# A minibinder against a Corynebacterium primase/polymerase

This site on the bifunctional DNA primase/polymerase from Corynebacterium poses a mixed chemical problem. Exposed hydrophobic side chains lie among charged residues and open backbone groups, so a binder has to cover a greasy surface while finding partners for the polar atoms it shields from water.

Target sequence: MTDAPRWARADGKRPITPSGAAASSTNPSTWCSFDEVQRGAGDGYGVMLGGGLGCYDLDNALEGGAVKPWASDIIDAIEEPVVYVEKSVSGRGLHVFVQLPEQRGTRRSAGDGSVEKYSYGRFIRRGEPTSLKEVMSNARSTTQEERPATTPQ

Starting binder: MEAQIRELERRLEGVRGYMTPGQYSIIKAFIDRAKADPAGVTQEELDDFADVLSYFEELKRAQ

All structures and outcomes here come from a structural model and are plausible predictions, unverified by experiment.

The binder has 63 residues, and every higher number below belongs to the target. Its second helix lies across target V82, V85, L132, V135 and M136, with one end near D76. Its third helix runs along L132, K133, M136 and R140.

## The binder's loop and the target's acidic edge

Round 1 makes Y18F/M19A in the binder's loop, where neither residue keeps a steady hold on the target. Predicted binding is stronger, and both replacements are carried forward. The new residues make no lasting contact either, so the interface does not explain the gain.

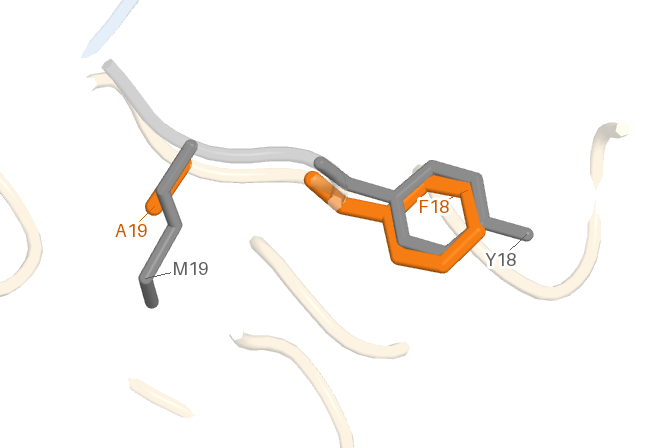
Y18F/M19A, with old side chains gray and new ones orange; target residues, blue in the close-ups, are too distant to appear here. These views use one predicted model apiece and draw its polar contacts as dashes; a bond that most other predictions lack is treated as absent in the text.

Round 2 makes P21R/Q23K/F30Y. P21 only grazes target D76, I78 and E79. Q23 hydrogen-bonds to D76 and lies against M136, while F30 contacts V85, T130, S131, L132 and V135. The calculation favors this variant, which becomes the running best.

R21 now rests against E79, and K23 forms a salt bridge with D76 and a hydrogen bond to S72. Y30 gives up some hydrophobic contact but hydrogen-bonds to the T130 backbone. Nearby, T20 moves its hydrogen bond off the D76 backbone while staying bonded to that residue. Positive charge plausibly suits this acidic edge, though no single replacement can be credited.

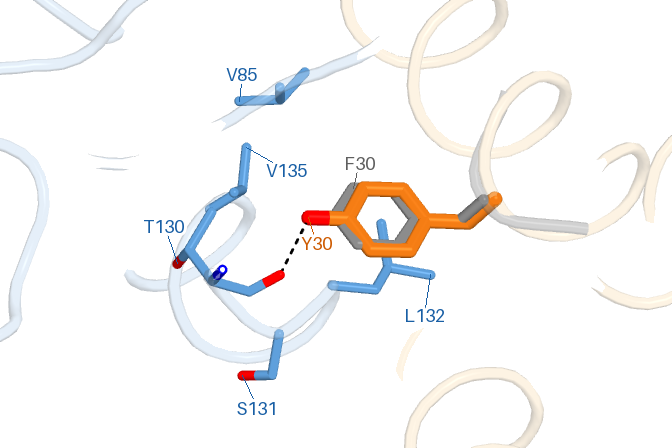
F30Y beside target V85, T130, S131, L132 and V135.

Round 3 tries T20N/I27L/D51A. T20 hydrogen-bonds to target D76, I27 sits on L132 and M136, and D51 just brushes K133. Predicted binding is far weaker, and the variant is dropped. N20 lacks the hydrogen bond and A51 has no steady contact. L27 keeps its partners, but Y30 loses S131, D48 loses K133 and V52 loses L132. The missing bond and looser packing may both contribute.

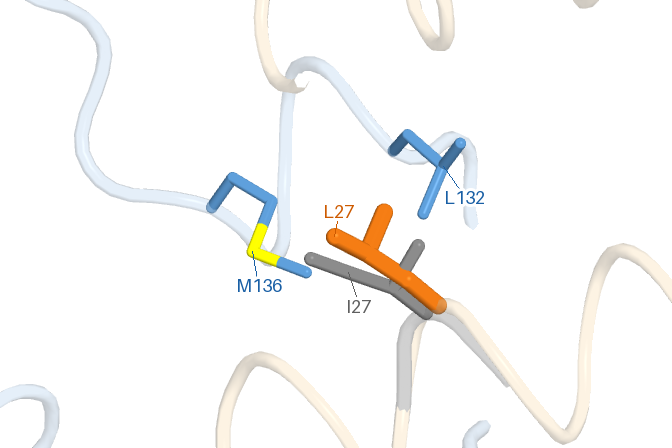
I27L against target L132 and M136.

## Helix 2, the V82 loop and neighboring contacts

Round 4 tests S25A/S54A. S25 touches target V82 and hydrogen-bonds to its backbone, whereas S54 has no consistent partner. The ranking is essentially unchanged, so the running best stands. A25 still contacts V82, and Y30 picks up V85. The serine's hydrogen bond appears dispensable, perhaps because it only replaces one to water.

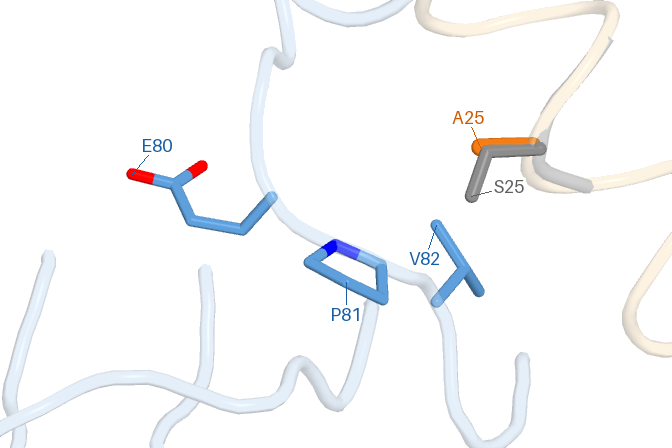
S25A near target E80, P81 and V82.

Round 5 introduces K23A/Y30R/F49L. K23 engages target S72, D76 and M136, Y30 bonds to the T130 backbone, and F49 covers L132. The variant ranks about level and is not kept. It also docks differently: A23 meets Q99, R30 lies on Y84 and bonds to the V83 backbone, and L49 has no steady contact. The tie therefore says little about how these residues would fare in the original arrangement.

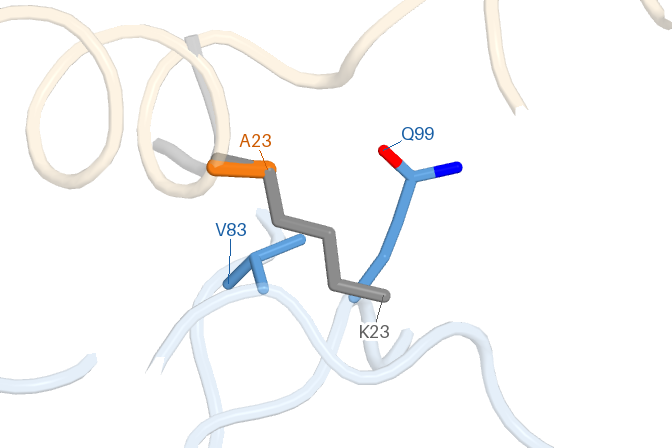
K23A with target V83 and Q99, the old binder laid onto the new pose.

Round 6 pairs S25A/I27V, altering the serine at target V82 and the isoleucine that spans L132 and M136. This is predicted to weaken binding and is discarded. A25 stays on V82, but the shorter V27 reaches only L132. Since S25A was tolerated in round 4, uncovering M136 is the likelier cost.

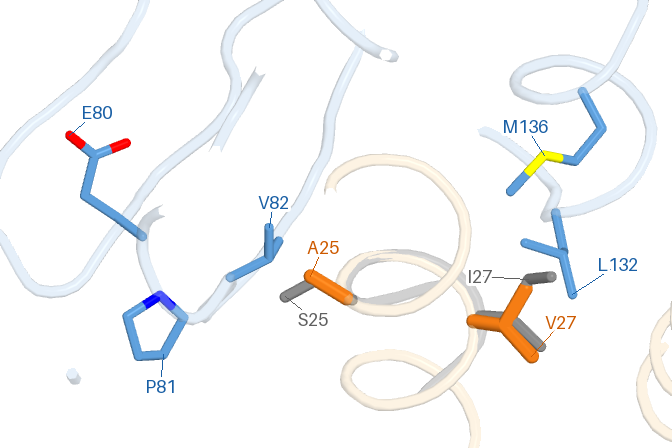
S25A/I27V with target E80, P81, V82, L132 and M136.

Round 7 combines S25A/R33I. S25 bonds to the backbone of target V82, and R33 leans on Y84. Predicted binding holds steady, leaving the running best in place. A25 and I33 retain those neighbors, and Y30 again gains V85. Y84 seems to accept a hydrocarbon side chain about as readily as arginine.

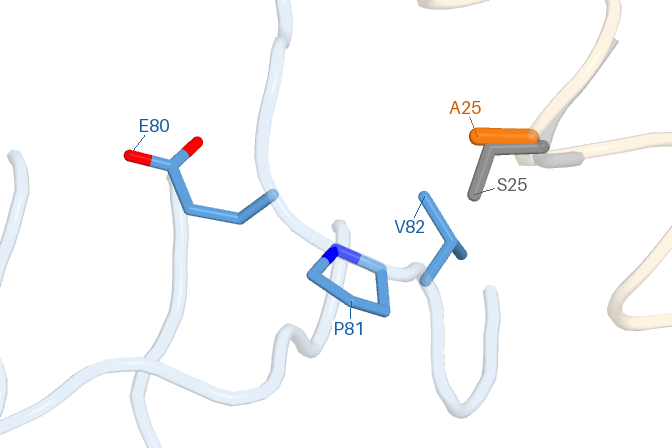
S25A beside target E80, P81 and V82.

Round 8 makes S25G/D48N, replacing the serine on target V82 and the aspartate against K133. The result ranks far worse and is set aside. G25 hardly reaches V82, and N48 still touches K133 but carries no negative charge. Glycine may cost both packing and helix stability, while asparagine may forfeit attraction to the lysine. This round cannot separate those effects.

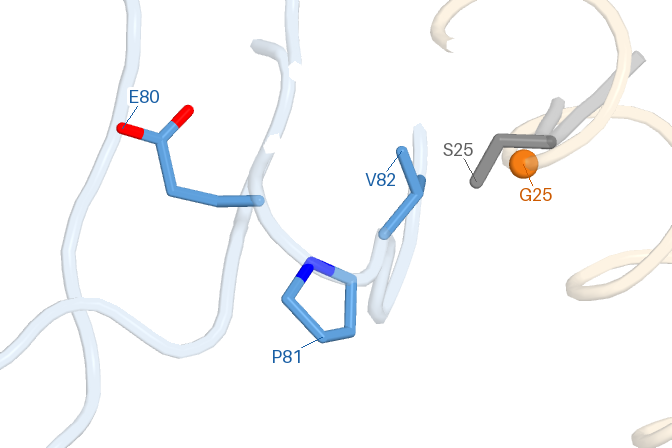
S25G facing target E80, P81 and V82.

## The hydrophobic patch around L132 and M136

Round 9 turns to helix 3 with V52F/Y55F. V52 contacts target L132 and M136. In the running best, Y55 lies along A139 and R140 and hydrogen-bonds to the A139 backbone. The calculation strongly disfavors the pair, and neither is kept. The model finds no reliable placement for the binder, so new contacts cannot be read. F52 may be too bulky, and F55 lacks the hydroxyl that likely supplies the bond.

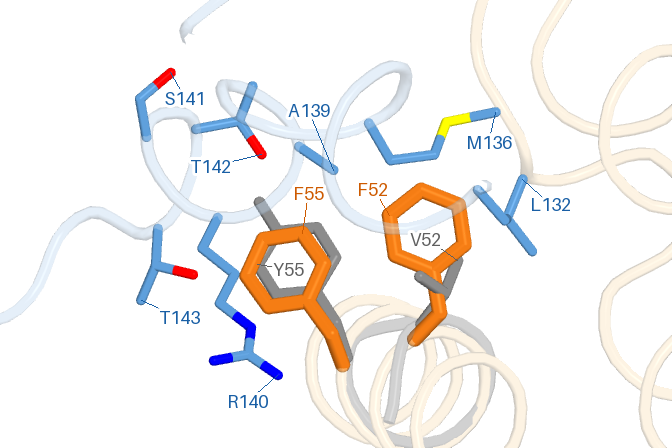
V52F/Y55F laid onto the earlier pose, near target L132, M136, A139 and R140.

Round 10 tries K23R/R33I/F49M. K23 pairs with target D76 and S72, R33 touches Y84, and F49 rests on L132. Predicted binding is weaker, so the running best stays. R23 preserves the polar links and adds I75, while I33 and M49 keep their partners. However, the backbone hydrogen bond between binder G22 and D76 disappears. Arginine might nudge the helix end out of place, or methionine might cover L132 less well.

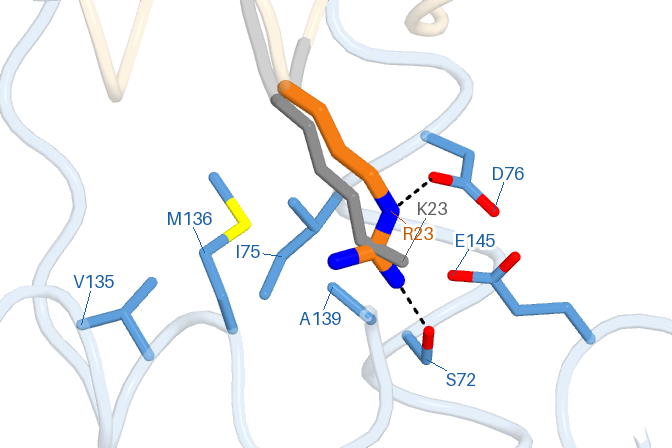
K23R among target S72, I75, D76, V135 and M136.

Round 11 tests I26W/R33I. I26 nestles among target V82, V85, V135 and M136, and R33 meets Y84. The variant ranks far worse and is abandoned, with its binding geometry uncertain. R33I was tolerated in round 7, so the probable cause is a tryptophan too large for the isoleucine's space.

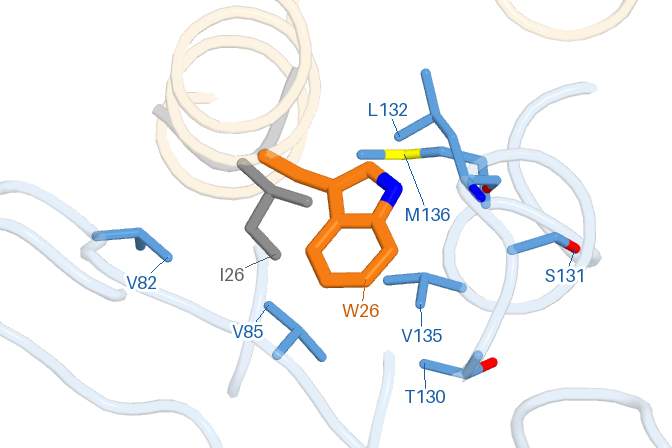
I26W laid onto the earlier pose, with target V82, V85, L132, V135 and M136.

Round 12 brings K23R/I26H, changing the lysine paired with target D76 and the isoleucine in the valine cluster. Predicted binding falls sharply, and the pair is dropped. No dependable complex emerges. R23 still allowed docking in round 10, which points toward H26, a flat polar ring in hydrophobic surroundings.

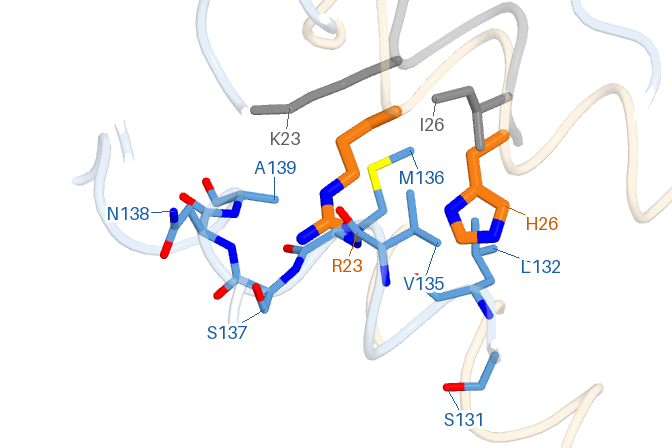
K23R/I26H laid onto the earlier pose, near target L132, V135, M136 and A139.

Round 13 makes S25Y/I26W at adjacent positions that both touch target V82, with I26 also reaching V85, V135 and M136. These replacements are heavily disfavored by the calculation and are not retained. The binder's position is again unresolved. Crowding by W26 would fit round 11, leaving the effect of Y25 unknown.

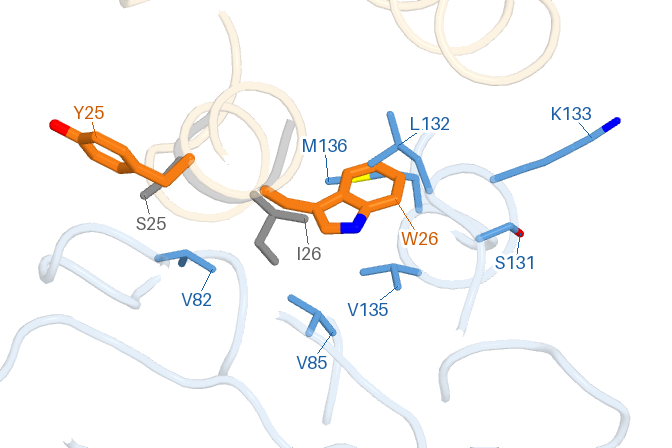
S25Y/I26W laid onto the earlier pose, with target V82, V85, L132, V135 and M136.

Round 14 applies I27K/R33T/V52S. I27 and V52 together cover target L132 and M136, while R33 contacts Y84. The set is predicted to weaken binding greatly and is discarded. The model cannot settle on a docked arrangement. A charge and a small hydroxyl side chain probably make poor cover for this greasy patch, though their separate costs, and that of T33, are unknown.

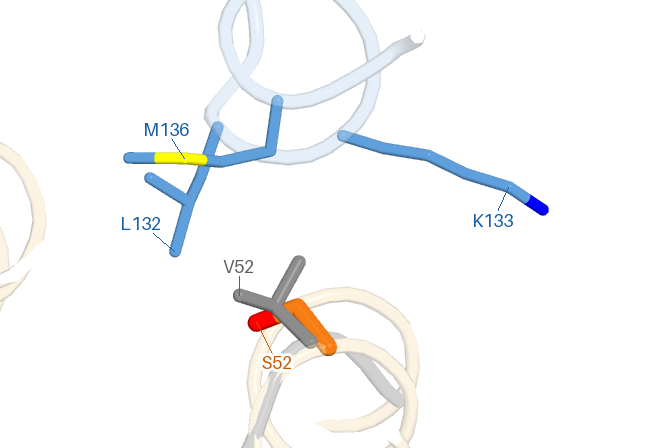
V52S laid onto the earlier pose, beside target L132, K133 and M136.

Round 15 tries I26V/Y30F/Y55H. I26 fills the target's valine cluster, and the tyrosines bond to the backbones of T130 and A139. This ranks far worse, leaving the running best unchanged, and yields no trustworthy complex. The starting design docked with F30, so that reversion alone seems an unlikely explanation. V26 may underfill its space, and H55 may fall short of A139.

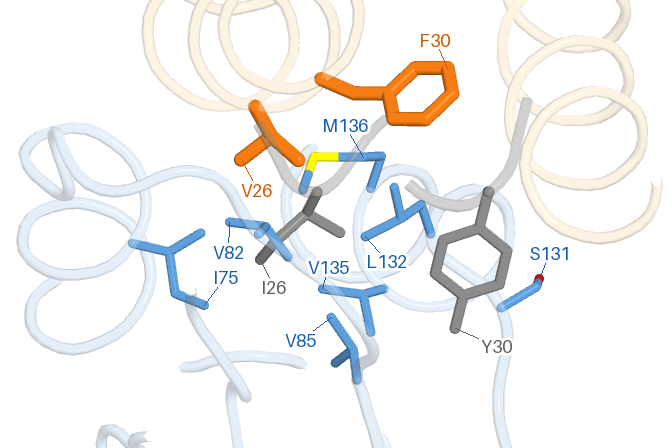
I26V/Y30F with target I75, V82, V85, L132, V135 and M136.

Round 16 makes I26L/R33Y, replacing the isoleucine on target V82, V85, V135 and M136 and the arginine on Y84. Predicted binding is weaker, and neither replacement is adopted. L26 holds V85 and V135 but loses V82 and M136, while Y33 stays on Y84. Y30 gains V85 and binder F56 gains M136, apparently without compensating. Leucine matches isoleucine in size, so branching may matter, although Y33 could share the blame.

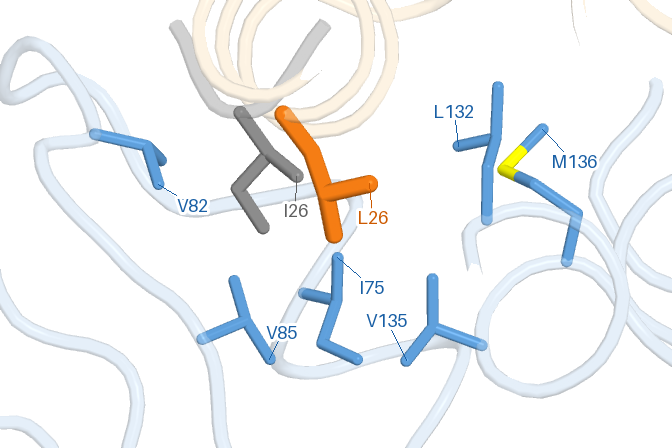
I26L among target I75, V82, V85, L132, V135 and M136.

## What the target wants from a binder

The best design overall comes from round 2 and carries Y18F/M19A/P21R/Q23K/F30Y. It ranks far better than the start, with a confidently modelled interface.

Final binder: MEAQIRELERRLEGVRGFATRGKYSIIKAYIDRAKADPAGVTQEELDDFADVLSYFEELKRAQ

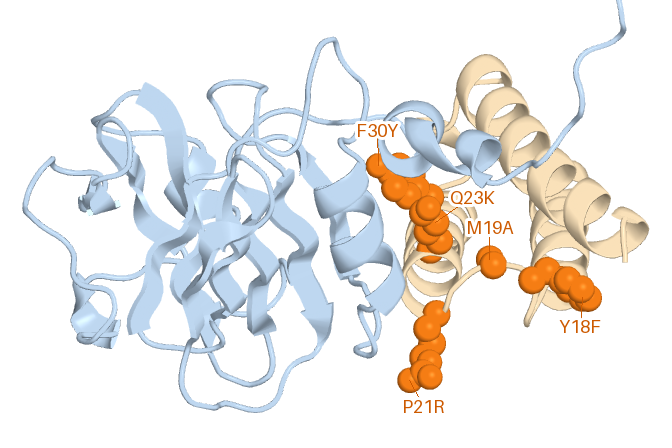
The final complex, with the target pale blue, the binder pale orange and side chains that differ from the start as orange spheres.

The predictions favor a closely fitted hydrophobic center: binder I26 among target V82, V85, V135 and M136, I27 and V52 over L132 and M136, and F49 on L132. Every variant altering 26, 27 or 52 ranks worse, though always alongside other replacements. Bulky rings, polar groups and shorter side chains all look like poor choices there, and even leucine is doubtful at 26 and 27.

Around that center, the favored design matches the target's polar groups. T20, the G22 backbone and K23 engage D76, R21 meets E79, and D48 sits by K133. Tyrosines at 30 and 55 combine packing with hydrogen bonds to the T130 and A139 backbones. These contacts are reasonable to preserve, although none is tested alone.

The calculation allows more freedom at the margins, accepting alanine at 25 and 54 and isoleucine at 33. Position 25 appears to need a small side chain that still reaches V82, so serine or alanine is a safer predicted choice than glycine.